The binder covers a mixed surface on the phosphorylated carbohydrates phosphatase TM_1254 from Arachnia: a cluster of loops bordered by acidic residues, and an adjoining helical face where small, partly nonpolar side chains lie beside a tyrosine. It is a 66-residue minibinder with an extended N-terminal loop and two helices.

Target sequence: MEQRRLRAVLWDFDGTLVNSEPMWIEHEKDMLARHGASWPEEQFKAQIGEPATVTAQRISESCAGAITVAQAYEELHARICARFEAGEIPFLPGARELLTDIRAHGVPCAMYTSSNKRIMSVIARVVPEFEFIVDGDDVKNPKPDPEGYLQAMRRLGVGPEEVVIIEDSVPGTDAASATGAVVLAVPLLGRPGAAPRRVLREGGLTGLDFAGLEKIWRNQW

Starting binder sequence: PRYDFASSSGSGSSGGFTIAEVLQVLEELLEMYEEAVAAGDLERARDIFELMILFYREYLRLKRQQ

The predicted pose of the binder on its target:
């Protein structure tokens, strides 16, 4: 008797599993203040989605070189990594609960993220529920290219019809949809449009368990 | 999301580093590395070394565009 089943769940990191941006902004504010500088609140928000090297450069410039670009970059990453290493993971509501419940049902999880290997090496140690993490340094073609999600599927030995991909962003959901898999879209900042087998869930992951996720997946086939 | 360097595609960012800026950061990292080694802080020295590799790869990428 042949019966199709949900064999794996693939996750994005920022905006889906965690929201790390308040943590980055906290450290940026502290670094500026220690050197007698400050930014308007809108400038901190403007760093979201910019390269971390550019943010480090802007900090150095705002401090008149009292802290170098290298020092700013290293301090920000070291402080974020130290907090993650200590178990301070800013999980979005419902995300940890869903991850735990998926694993309790014996279904493997893997991650694909744009974040760099330094940060994700820490996450891999402190959030061991993931079989592996494909990070931004592992792909040639970033989101919205499906490369990273396809790489994760190959490593798990599953096809797109056997997985759900959880994503929050327009480029992330486009990457996910390009694989042909079911996509659970949980928007945080942007709003993904309609696409085949894409299910929009307002309010994020709160109240969702594995049974609910499996039902979402099954309804798309 | 916080990634490391501006992409040539789709980013729209004007804040990419020049070759001169990458070389300056590499000089700063070398000083930090030497300080960490001298202090016996081997974990910090390793982290800085990995960052030097990251910026050196960016230097090579930018050189190929010349």

All structures and binding effects described here are computed, and none is measured in the laboratory.

Initially, binder residues R2 to F5 run along the target's loops, pairing backbones with target A52 and T53. The binder's first helix crosses target V69 and A70, and its second lies against target Y73 and R118. Each variant edits the template, the best binder so far, and replaces it only if predicted to bind better.

The first variant changes F to Q at position 17, and the predicted verdict is an equivalent binder. In the binder's loop, the phenyl ring rests against target T53, V54, Q57 and V69, whereas glutamine keeps only T53. The ring's wider reach appears dispensable, and the template retains F17.

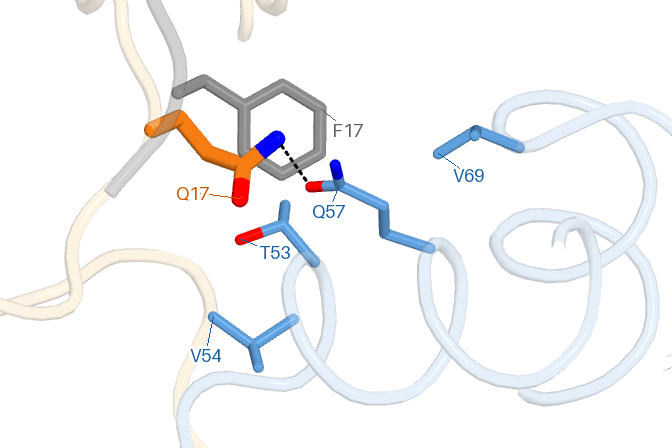
F to Q at position 17 beside target T53, V54, Q57 and V69, with the old side chain gray, the new one orange and target residues blue. Here and below, any dashes link polar atoms that lie close in one sampled model; a bond that most other predictions lack is treated as absent in the text.

For the variant with G to S at position 12, modelled binding probably persists unchanged. This loop glycine has no steady partner, and serine only grazes target E50, apparently too lightly to matter. The edit is not kept.

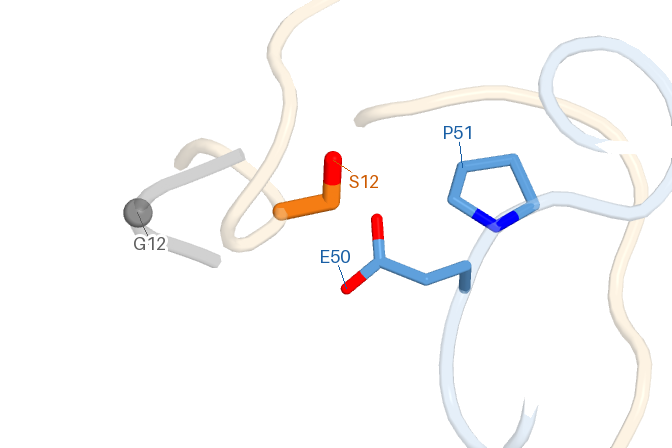
G to S at position 12 near target E50 and P51, with the old binder superimposed on the new pose.

The predicted consequence of L to M at position 54 is strengthened binding. From the second helix, leucine scarcely reaches target Y73, while methionine settles against it. A longer, flexible side chain with a polarizable sulfur plausibly fits the aromatic ring better. M54 enters the template.

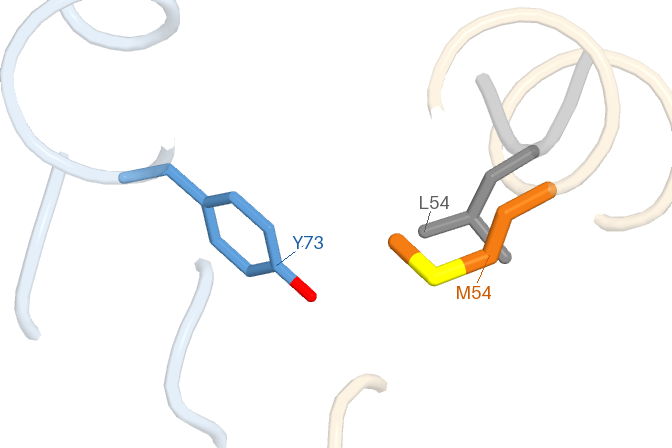
L to M at position 54 beside target Y73.

After L to F at position 29 and L to D at position 51, computed binding is tentatively improved. In the first helix, F29 keeps the leucine's contact with target A70 and extends to Y73. In the second, D51 stays against target Y73 and adds a salt bridge to R118, despite the like charge of nearby E74. Either edit could be responsible, and both are carried forward.

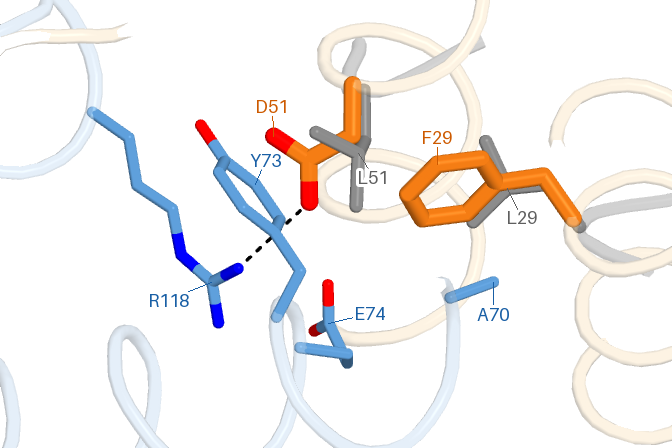
L to D at position 51 and L to F at position 29, with target A70, Y73, E74 and R118.

With D to F at position 51, the prediction is an equivalent binder. The ring gives up the salt bridge but spreads across target Y73, E74, H77 and R118, while binder R44 gains a salt bridge to E74. Broader packing and relief of charge repulsion may offset the lost ion pair. The template keeps D51.

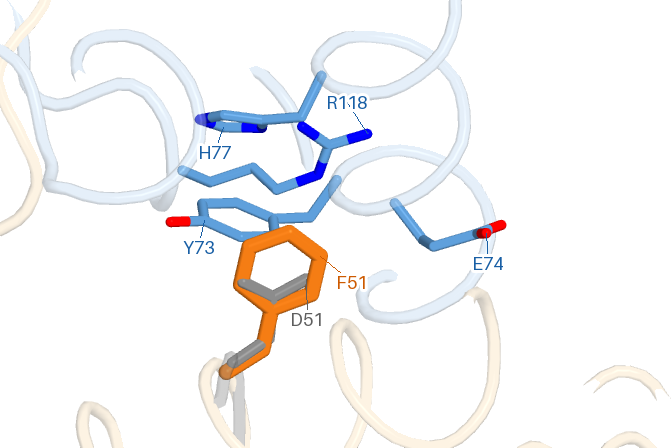
D to F at position 51 among target Y73, E74, H77 and R118.

For F to W at position 5 with I to N at position 48, predicted binding probably deteriorates. Tryptophan meets target T53 just as phenylalanine does, finding no new partner for its bulk. In the second helix, asparagine nearly loses the isoleucine's contact with target E74, and binder V25 also parts from target A70. Looser helical packing may be the cost, although neither edit is isolated.

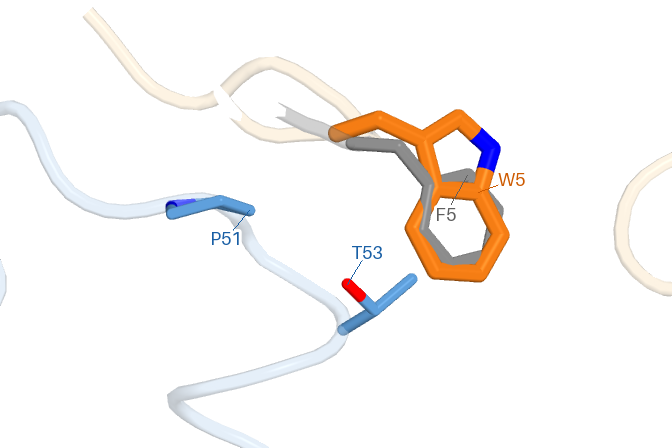
F to W at position 5 beside target P51 and T53.

The next variant combines P to H at position 1, Y to H at position 3, M to Q at position 32 and F to Q at position 55. The expected consequence is greatly weakened binding, and the binder cannot be placed reliably. In the template, P1 makes only glancing contacts, but Y3 lies along target G49 to P51 and hydrogen-bonds to the G49 backbone. Binder M32 covers target A70, Q71 and E74, and F55 meets T53. Removing nonpolar surface from the loop and both helices at once may explain the loss.

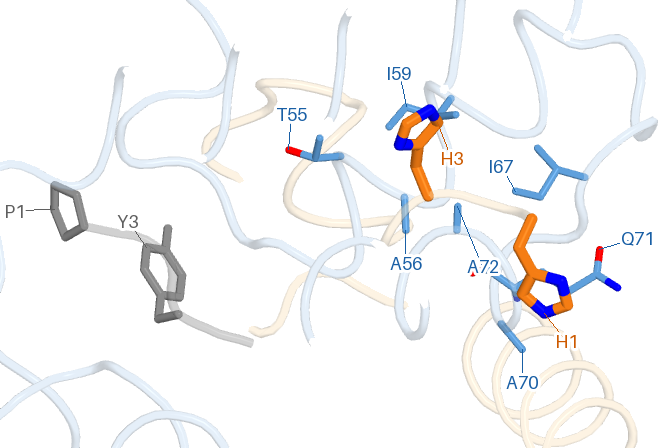
Y to H at position 3 and P to H at position 1, superimposed on the earlier pose, with target T55, A56, I59, I67 and A70 to A72.

Modelled binding after F to M at position 17 and F to I at position 29 appears sharply reduced. Methionine retains target T53 and Q57 but releases V54 and V69. Isoleucine leaves target A70 and Y73 for E74, and binder Y3 loses its hydrogen bond to target G49. Since position 17 tolerates glutamine, suspicion falls on I29, whose branched side chain may fit this helical site poorly.

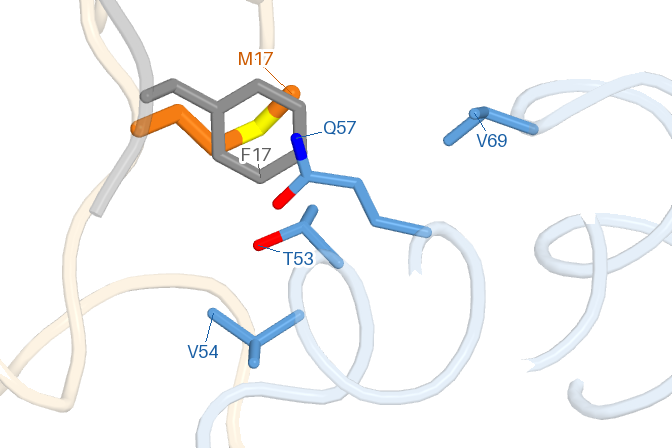
F to M at position 17 beside target T53, V54, Q57 and V69.

Changing P to S at position 1 and D to E at position 47 gives a predicted verdict of impaired binding. Serine contacts target D14 and hydrogen-bonds through its backbone to target E21, while binder R2 loses target Q47. In the second helix, glutamate preserves the aspartate's salt bridge to target R118 and its proximity to E74. These contacts do not clearly explain the decline.

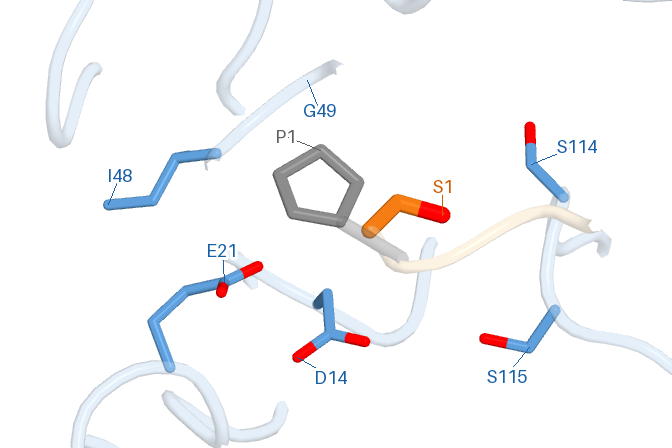
P to S at position 1 near target D14, E21, G49 and S115.

For the variant with D to N at position 4, F to Y at position 5, E to Q at position 21 and D to T at position 51, computed binding probably worsens. Binder N4 retains the hydrogen bond to target Y73 but loses those to T53 and N116, and Y5 slips off target T53. Binder Q21 no longer hydrogen-bonds to target Q57, and T51 cannot form the salt bridge to R118. Chemically modest edits thus remove polar links across the interface, and the cost may be cumulative.

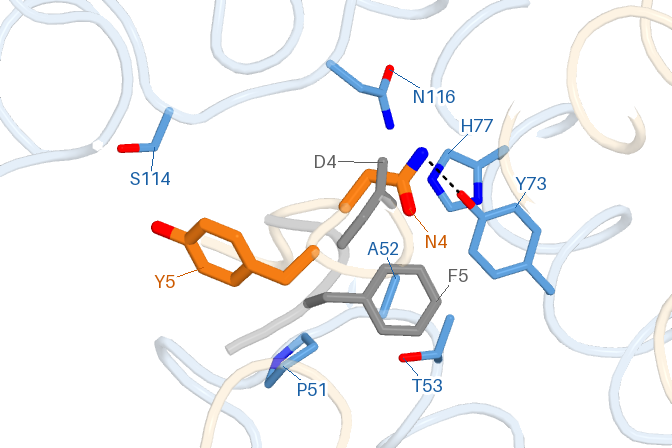
D to N at position 4 and F to Y at position 5, with target P51, T53, Y73 and N116.

The predicted consequence of E to D at position 28 is preserved binding. From the first helix, glutamate touches target T68 and hydrogen-bonds to the backbone of V69 and A70. The shorter aspartate keeps only T68, and binder F29 loses target Y73, so these lost contacts seem to contribute little here. The template retains E28.

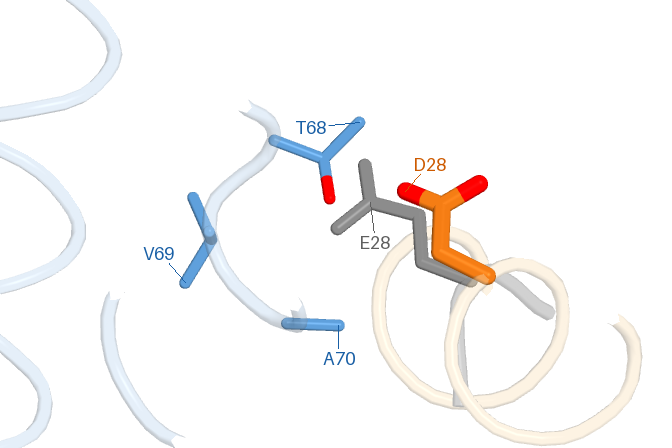
E to D at position 28 beside target T68, V69 and A70.

After R to K at position 2, E to M at position 28, F to P at position 29 and M to A at position 32, binding is expected to be much reduced. No dependable placement emerges. Template R2 lies against target W24 and forms salt bridges with target E21 and E28, while the other edited residues cover target T68 to Q71. Proline may distort the first helix and alanine offers little packing surface, but the effects cannot be separated.

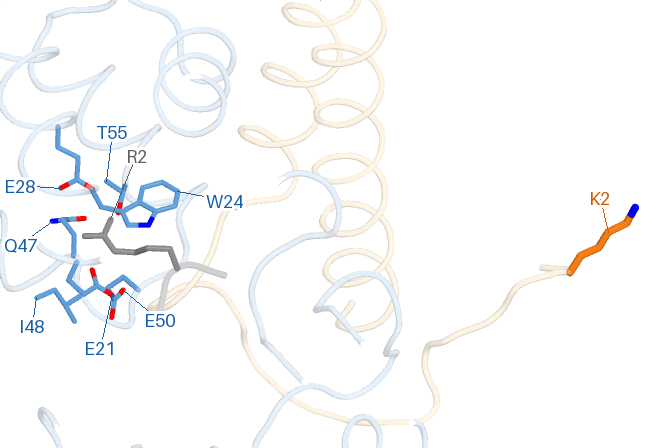
R to K at position 2, superimposed on the earlier pose, near target E21, W24, E28 and Q47.

Another variant carries D to F at position 4, F to P at position 29, D to E at position 51 and F to D at position 55. The predicted verdict is a severely impaired binder, whose position is uncertain. Phenylalanine cannot reproduce the side-chain hydrogen bonds of binder D4 to target Y73 and N116. Proline again interrupts the first helix, and aspartate puts a charge where F55 meets target T53. Any of these could contribute, although E51 at least preserves its predecessor's charge.

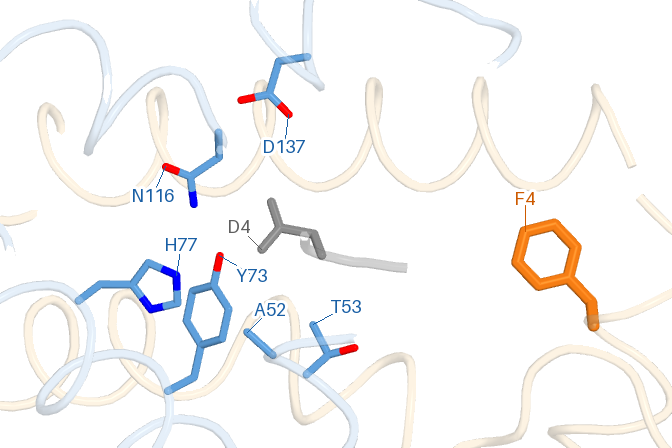
D to F at position 4, superimposed on the earlier pose, near target T53, Y73, N116 and D137.

For S to K at position 7 with S to H at position 14, modelled binding probably stays the same. Lysine keeps the serine's contact with target P142 and adds hydrogen bonds to the backbone of G136 and V139. Position 14, previously without a steady partner, now brushes target E50 and R58. Bonds from a flexible loop may be worth little, or be offset by small packing losses at binder Y3 and F29. Neither edit is kept.

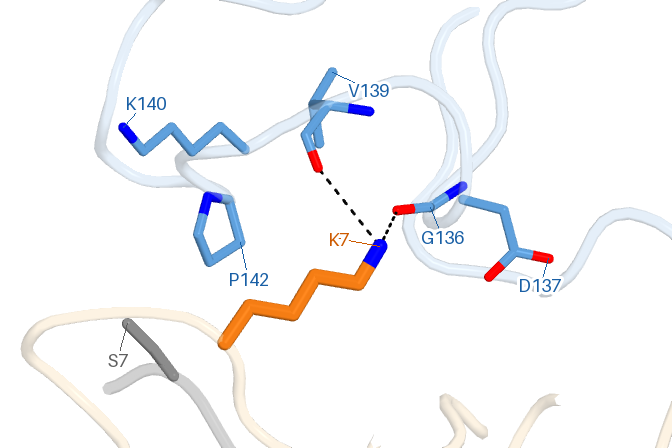
S to K at position 7 near target G136, V139 and P142.

The computed consequence of P to R at position 1, S to G at position 7, M to R at position 32 and D to T at position 51 is greatly weakened binding. Binder R1 takes over the site at target E21, W24 and E28, and R2 shifts to target D14, S115 and D168. Meanwhile, G7 almost loses target P142, R32 keeps Q71 but abandons A70 and E74, and T51 forfeits the salt bridge to R118. Losses along the helices may outweigh any terminal gain.

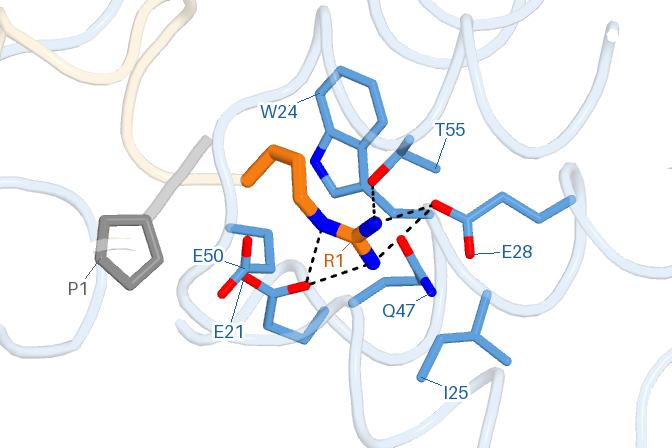
P to R at position 1 among target E21, W24, E28 and Q47.

After P to R at position 1, G to S at position 12, F to L at position 17 and D to F at position 51, predicted binding is tentatively improved. Where proline only skims the surface, R1 again forms salt bridges with target E21 and E28, while R2 moves to pair with target D168. Binder S12 meets target P51, L17 keeps the ring's partners except V69, and F51 spans target Y73, E74, H77 and R118. S12 and F51 each made little difference alone, which points toward the paired arginines matching an acidic site, although R1 is never tested by itself. All four edits enter the template.

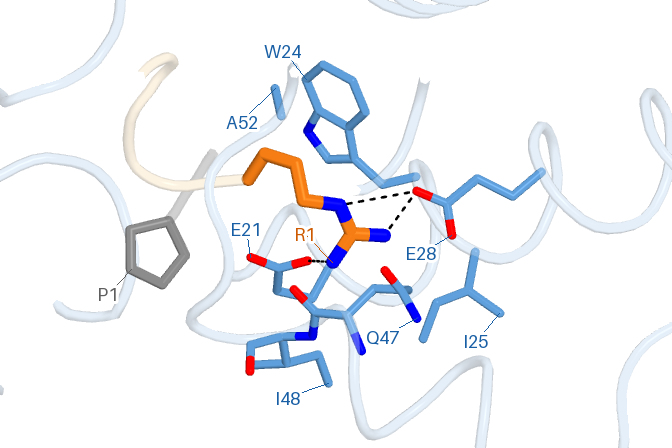
P to R at position 1 near target E21, W24, E28 and Q47, with the old binder superimposed on the new pose.

With E to D at position 28 and F to R at position 29, the prediction is a severely impaired binder with no trustworthy placement. D28 was tolerated in an earlier template, so R29 is the likelier cause. It introduces a long, charged side chain where phenylalanine covers the largely nonpolar surface of target A70 and Y73.

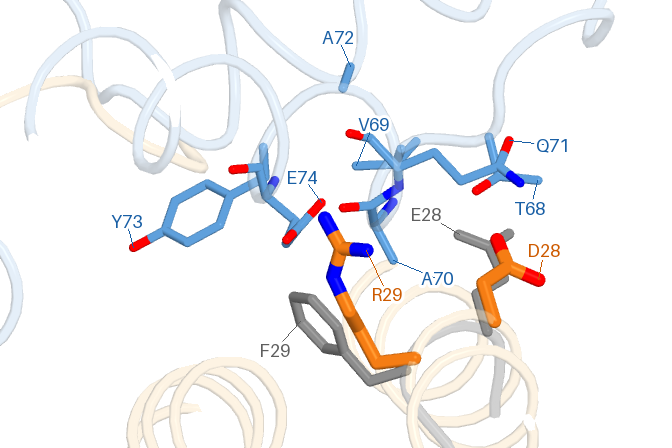
F to R at position 29 and E to D at position 28, superimposed on the earlier pose, with target T68 to E74.

For A to V at position 6, S to F at position 12, S to H at position 14 and F to Q at position 55, computed binding probably deteriorates. Position 6 remains marginal, F12 moves from target P51 to E50, and H14 loses the serine's hydrogen bond to E50. Q55 largely gives up the ring's packing against target T53 and Y73. Binder R1 also loses its salt bridges as R2 returns to target E21, so both ends of the interface may suffer.

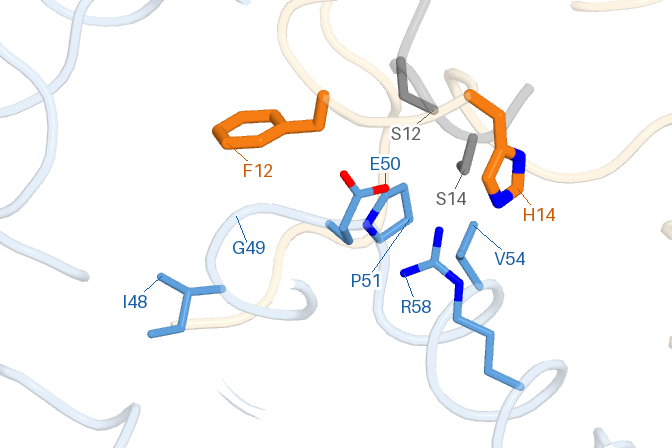
S to H at position 14 and S to F at position 12, near target E50, P51, V54 and R58.

The best design overall is the template carrying R1, S12, L17, F29, F51 and M54. It is predicted to bind far better than the starting binder, with a confidently modelled interface in which M54 now rests against target N116.

Final binder sequence: RRYDFASSSGSSSSGGLTIAEVLQVLEEFLEMYEEAVAAGDLERARDIFEFMIMFYREYLRLKRQQ

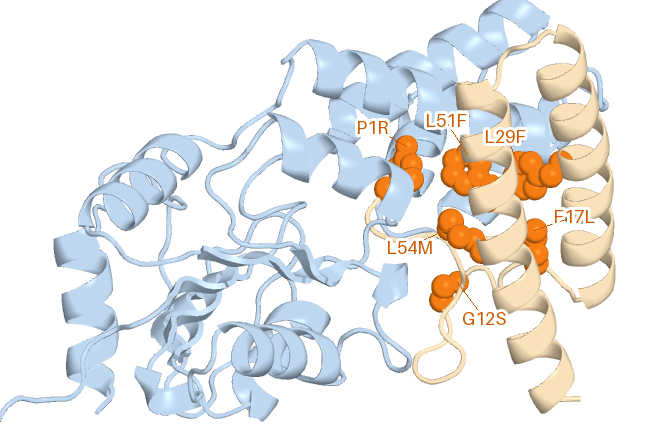
The final complex, with the target pale blue, the binder pale orange and side chains that differ from the start as orange spheres.

The predictions favor a binder that matches each part of this surface separately. At the target's loops, they favor arginines at binder positions 1 and 2, facing target E21, E28 and D168, followed by Y3 and D4, which hydrogen-bond to target G49, A52, T53, Y73 and N116. On the helical face, they favor nonpolar side chains: F29 and M32 over target A70, F55 against T53 and Y73, and methionine over leucine at position 54. Position 51 accepts either an aspartate that pairs with target R118 or a phenylalanine that lies across it, while binder positions 12, 17 and 28 allow some latitude.

Variants with proline, arginine or isoleucine at position 29, polar residues at 32 or 55, threonine at 51 or a replacement for D4 are all predicted to bind less well. Each such edit comes with others, so these are patterns to avoid rather than isolated effects. Overall, the predictions favor adding positive charge at the N-terminus while keeping the nonpolar packing of both helices intact.